Interviewer: What surface of the target does this antibody cover? The target is a nuclear transport factor 2 family protein from Actinomycetes, possibly one domain of it, and the binder is an Fv, a heavy-chain and a light-chain variable domain.
Target sequence: MSIAPATDLEKLADRYVEAYNTGDYDSLQELLDENVRMRHFPRGVDNSGSRPAIQMMRDFTAILPDKGFSKRSLIKQVSPDSVVIRHVWGGTPLADVPGFGEKGKLIALELATFMTFAEGRLVDYQDFG
Starting Fv: VH: EVQLVESGGGLVKPGGSLKLSCTASGFTLSNYIMSWVRQTPEKRLEWVAFIIPIGGITYYPDTVKGRFTISRDNAENTLYLQMSSLKSEDTAIYYCARGEDLYAEYWGLGTTLTVSS VL: DIQMTQSPSSLSASLGGRVTITCKASQDIRKKVAWYQHKPGKGPRLLIHYASRLEPGIPSRFSGSGSGRDYSFSISNLEPEDVATYYCLQYRILLSFGAGTKLELK

Designer: It covers a mixed surface. One part is the target's N21 to S27 stretch, which carries the acids D24 and D26. Another is a helix running from R51 to I63, with charged R58 and D59 beside greasy F60, A62 and I63. Loops add P65, the L94 to V97 segment and K103. The heavy chain mostly sits on the helix and the L94 loop, while the light chain reaches the acidic stretch, where R53 forms salt bridges with D24 and D26. Antibody residues are numbered sequentially along each chain. Each effect I describe rests on how a structure prediction model scores the interface, so structures and outcomes alike are computed, not measured. Whether any of these antibodies really binds is unknown.

Interviewer: Start with light-chain K32N, in CDR-L1. How does that mutant compare with the starting design?

Designer: Predicted affinity is about unchanged, so the starting design remains the current lead. K32 rests against the target's G23. N32 gives that up, and its side chain hydrogen-bonds to the backbone of T22 instead. One modest polar contact probably stands in for another.

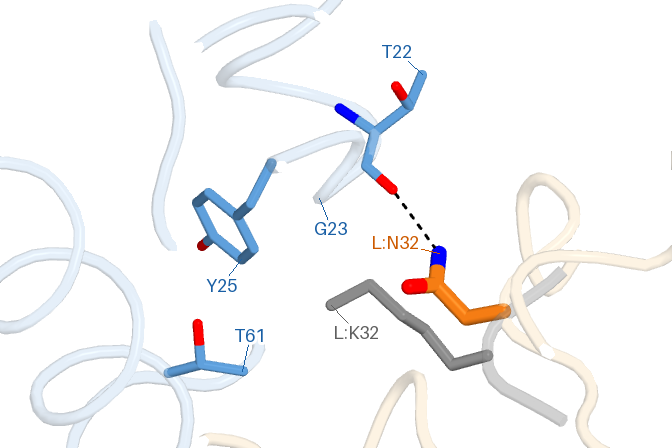
Light-chain K32N, with the old side chain in gray, the new one in orange and target residues T22, G23, Y25 and T61 in blue. In every panel, a dashed line is a polar contact in that particular model; the text goes by what most predictions agree on, which may be fewer bonds.

Interviewer: Next is light-chain Y50T, in CDR-L2.

Designer: This mutant is less likely to bind, by the model, and it is set aside. Y50 lies against the target's D24, whereas T50 has no lasting contact with the target. Threonine is probably too small to replace the ring. Other contacts shift too: heavy-chain Y59 loses its hydrogen bond to the backbone of A62, D101 no longer packs against R58, and light-chain K32 leaves G23. Heavy-chain E100 gains a salt bridge with R51, which evidently doesn't compensate.

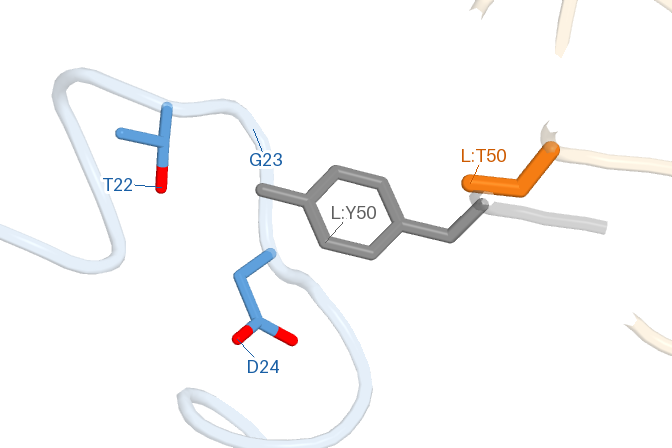
Light-chain Y50T beside target residues T22, G23 and D24.

Interviewer: And light-chain Y50F, at the same position?

Designer: The predicted effect is positive, and Y50F becomes part of the current lead. The contacts don't explain why: F50 packs against D24 just as Y50 does. The mutation removes only a hydroxyl and keeps the aromatic ring.

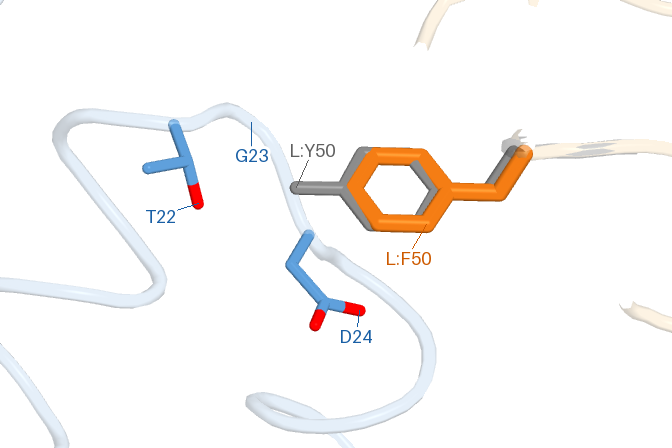
Light-chain Y50F beside target residues T22, G23 and D24.

Interviewer: On that lead, take heavy-chain Y59F, in CDR-H2.

Designer: It is expected to be a stronger binder, so the mutation is carried forward. Y59 hydrogen-bonds to the backbone of A62 and packs against the target's L94 and A95. F59 loses that hydrogen bond and the L94 contact, but keeps A95 and now packs on A62 and I63. A purely nonpolar ring probably suits these greasy neighbors. There is a cost nearby, as heavy-chain I52 lets go of A62 and I54 lets go of I63.

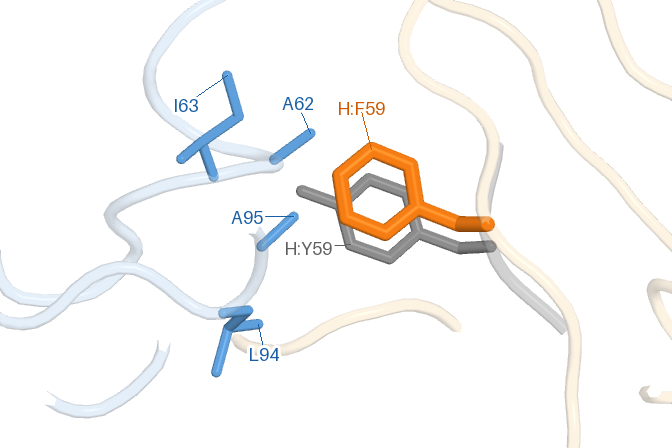
Heavy-chain Y59F beside target residues A62, I63, L94 and A95.

Interviewer: Now heavy-chain I33D, in CDR-H1.

Designer: Predicted binding is neither stronger nor weaker, and the current lead stays. I33 only grazes R58 and D59. D33 places a negative charge near D59, which is also negative, so some repulsion is likely. Around it, heavy-chain F50 loses A62, E100 loses its backbone hydrogen bond to Q55, and D101 loses its salt bridge with R58. In exchange, D101 packs on Y25 and hydrogen-bonds to T61, and L102 also reaches T61. The gains and losses may roughly cancel.

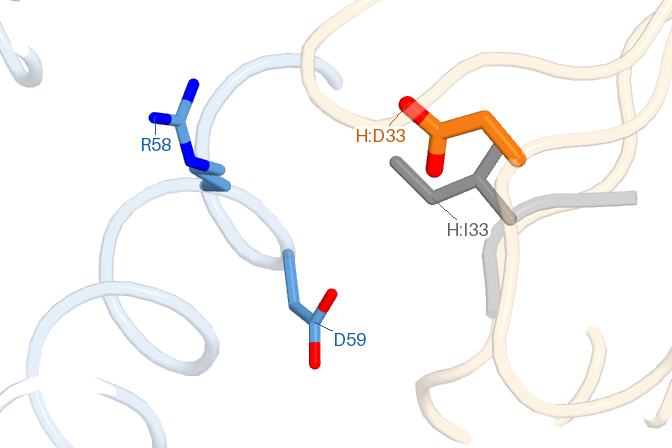
Heavy-chain I33D beside target residues R58 and D59.

Interviewer: What about heavy-chain L102E, in CDR-H3?

Designer: The model sees no real difference in affinity, so this mutant doesn't replace the current lead. L102 packs on A62, and E102 still does, although heavy-chain F50 and F59 both lose their contacts with that alanine. A charged side chain isn't an obvious partner for alanine, yet the prediction tolerates it, and the contacts don't show why.

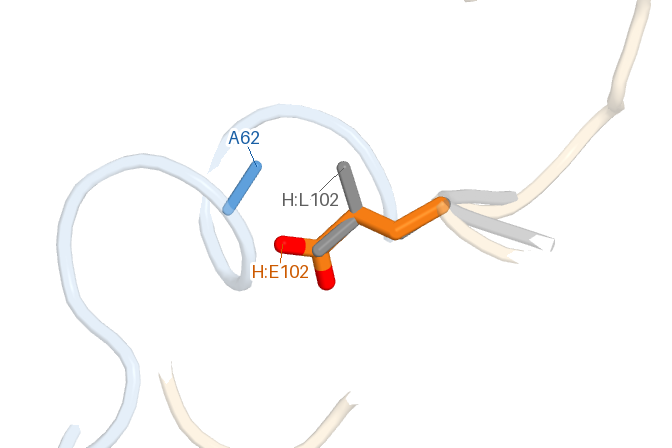
Heavy-chain L102E beside target residue A62.

Interviewer: Its neighbor next: heavy-chain D101Y, also in CDR-H3.

Designer: Predicted affinity decreases, and the current lead is kept. D101 packs on R58 and forms a salt bridge with it. Y101 still packs on R58 and adds Y25 and T61, but it carries no negative charge to pair with the arginine. That lost pairing is a plausible reason for the drop, since heavy-chain I52 and I57 actually gain contacts, with A62 and I63. Light-chain K32 does lose G23, so the cause isn't fully isolated.

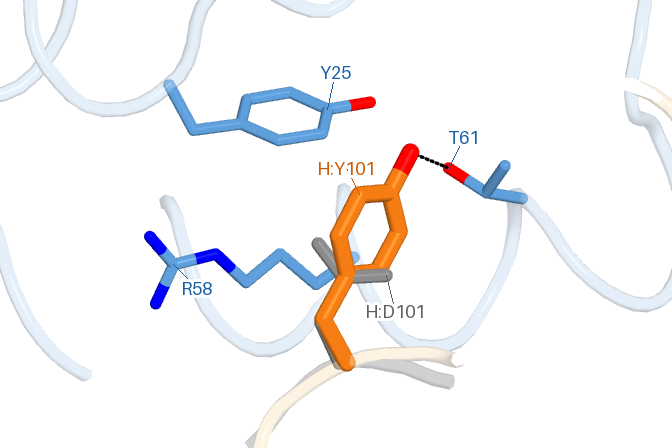
Heavy-chain D101Y beside target residues Y25, R58 and T61.

Interviewer: Turn to light-chain L94Y, in CDR-L3.

Designer: The predicted effect is neutral, and the current lead is unchanged. The binder's L94 packs against a target residue that happens to share its name, L94, and Y94 keeps that contact. Heavy-chain I52 also picks up A62. Both side chains are large enough to cover the target's leucine, which may be why the swap matters little.

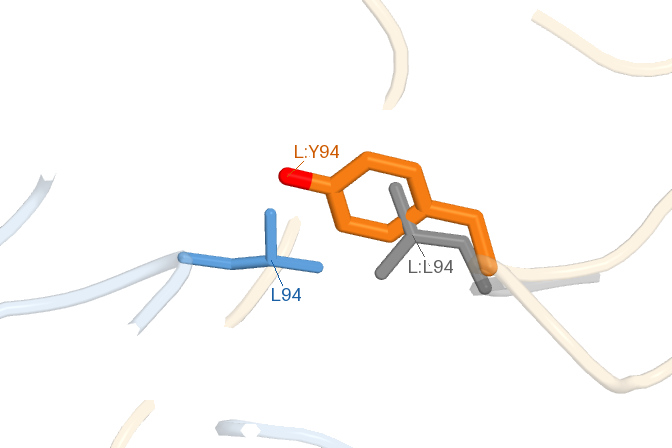
Light-chain L94Y beside the target's own L94.

Interviewer: Back to CDR-H1, with heavy-chain I33L.

Designer: This mutant is about as likely to bind as the current lead, by the model, so nothing is carried forward. I33 has only a glancing contact with R58 and D59, and L33 has no steady one. With so little contact to begin with, there is probably little to lose.

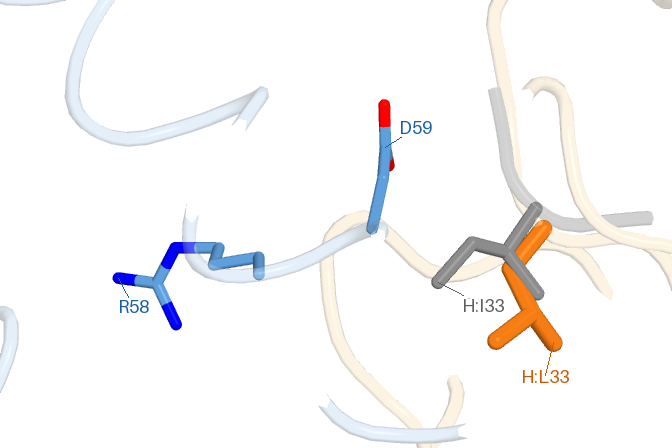
Heavy-chain I33L beside target residues R58 and D59.

Interviewer: Then heavy-chain I54Y, in CDR-H2.

Designer: It is expected to be a stronger binder, and it becomes the current lead. I54 packs on D59 and F60. Y54 keeps both, adds M56 and V97, and its own backbone hydrogen-bonds to D59. The larger aromatic side chain probably covers more of this patch. Heavy-chain I52 gains D59 as well. One blemish is that heavy-chain K65 now sits near the target's K103, and both are positive.

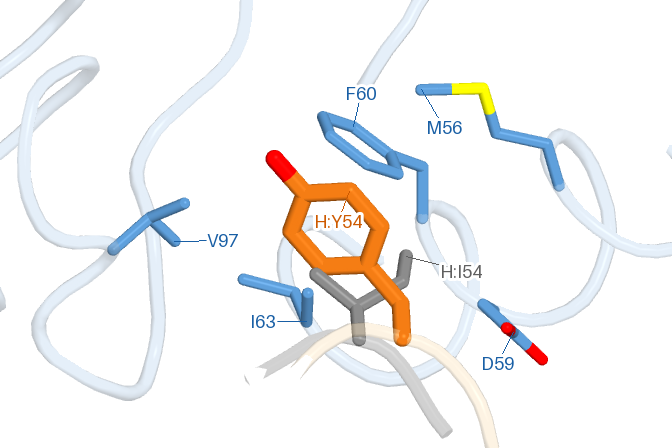
Heavy-chain I54Y beside target residues M56, D59, F60, I63 and V97.

Interviewer: Does heavy-chain Y54F change that picture?

Designer: Hardly: predicted binding is on a par with the current lead, which stays in place. F54 keeps every contact Y54 makes, including the backbone hydrogen bond to D59, and adds I63. The hydroxyl therefore seems dispensable here, and the ring appears to be what counts.

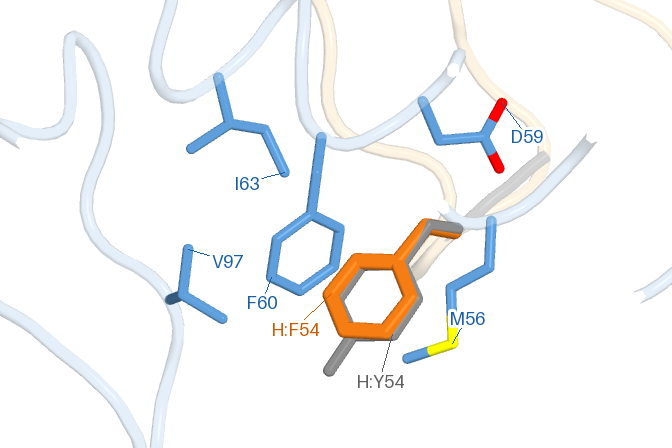
Heavy-chain Y54F beside target residues M56, D59, F60, I63 and V97.

Interviewer: Next, light-chain R30N, in CDR-L1.

Designer: Predicted affinity holds level, and the current lead stands. R30 makes only slight contact with N21 and T22, and N30 makes no steady contact at all. The arginine's positive charge appears to contribute little from this spot.

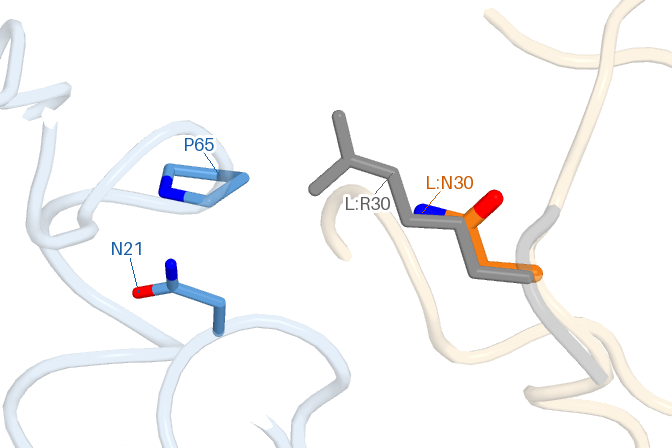
Light-chain R30N beside target residues N21 and P65.

Interviewer: And light-chain F50Y, which restores the original tyrosine?

Designer: No clear change is predicted, so F50 stays in the current lead. Either ring packs on D24. The earlier gain from Y50F doesn't show up as a matching loss here, so the preference for phenylalanine is uncertain. It may depend on the rest of the interface.

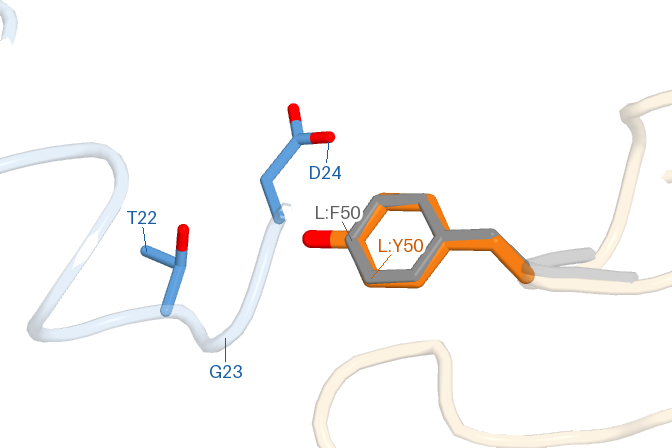
Light-chain F50Y beside target residues T22, G23 and D24.

Interviewer: Heavy-chain E100T, in CDR-H3?

Designer: The mutant is expected to bind about as well as the current lead, and it is not adopted. The hydrogen bond to Q55 comes from the binder's backbone, so it survives the change of side chain. Heavy-chain F59 loses A95, with no clear effect on the prediction.

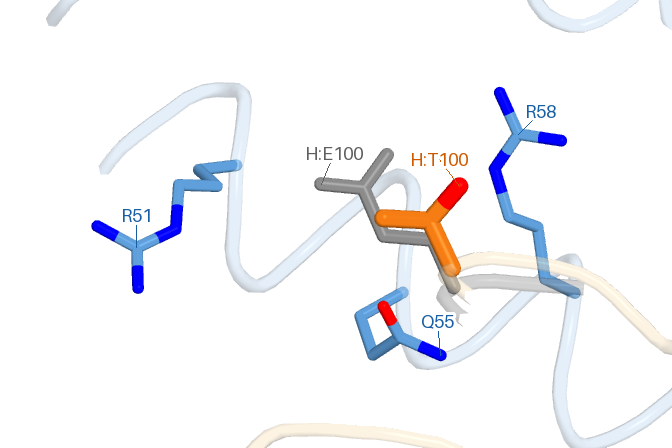
Heavy-chain E100T beside target residues R51, Q55 and R58.

Interviewer: Which design ends up best overall?

Designer: The one carrying light-chain Y50F plus heavy-chain Y59F plus I54Y. By the model, it is far more likely to bind than the starting design.
Final Fv: VH: EVQLVESGGGLVKPGGSLKLSCTASGFTLSNYIMSWVRQTPEKRLEWVAFIIPYGGITFYPDTVKGRFTISRDNAENTLYLQMSSLKSEDTAIYYCARGEDLYAEYWGLGTTLTVSS VL: DIQMTQSPSSLSASLGGRVTITCKASQDIRKKVAWYQHKPGKGPRLLIHFASRLEPGIPSRFSGSGSGRDYSFSISNLEPEDVATYYCLQYRILLSFGAGTKLELK

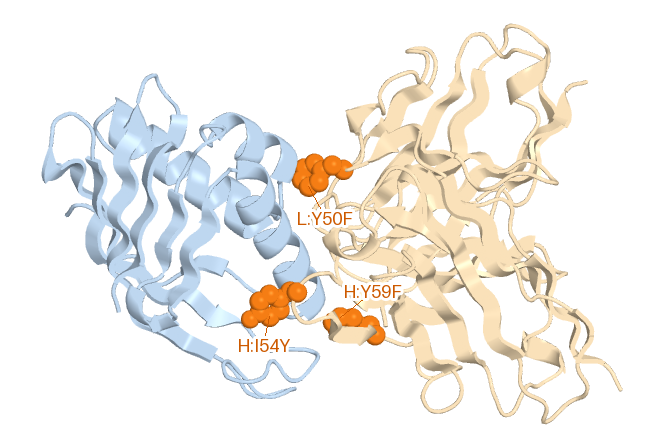
The whole final complex, with the target in pale blue, the binder in pale orange and the side chains that differ from the start as orange spheres.

Interviewer: So what does this target want from a binder?

Designer: The predictions favor aromatic side chains in CDR-H2. At heavy-chain 54, a large ring covers M56, D59, F60 and V97, and tyrosine and phenylalanine serve about equally well. At heavy-chain 59, phenylalanine is favored over tyrosine, beside I63 and A95.

At light-chain 50, keep an aromatic ring against D24. Threonine is predicted to be worse, while the choice between phenylalanine and tyrosine remains unsettled. At heavy-chain 101, the predictions favor keeping the aspartate, whose negative charge suits R58. Tyrosine there is predicted to weaken binding despite its extra contacts.

Other positions look forgiving of the changes tried: light-chain 30, 32 and 94, and heavy-chain 33, 100 and 102. They offer room for adjustment, but no predicted gain so far. Light-chain R53 pairs with D24 and D26, and heavy-chain I52, P53 and I57 pack along the helix. None of these is varied here, so their importance is only suggested by their contacts.

What to avoid, then, is shrinking the side chain at light-chain 50 or giving up the negative charge at heavy-chain 101. It is also wise not to judge a mutation by its number of contacts alone, because D101Y gains several and is still predicted to be worse.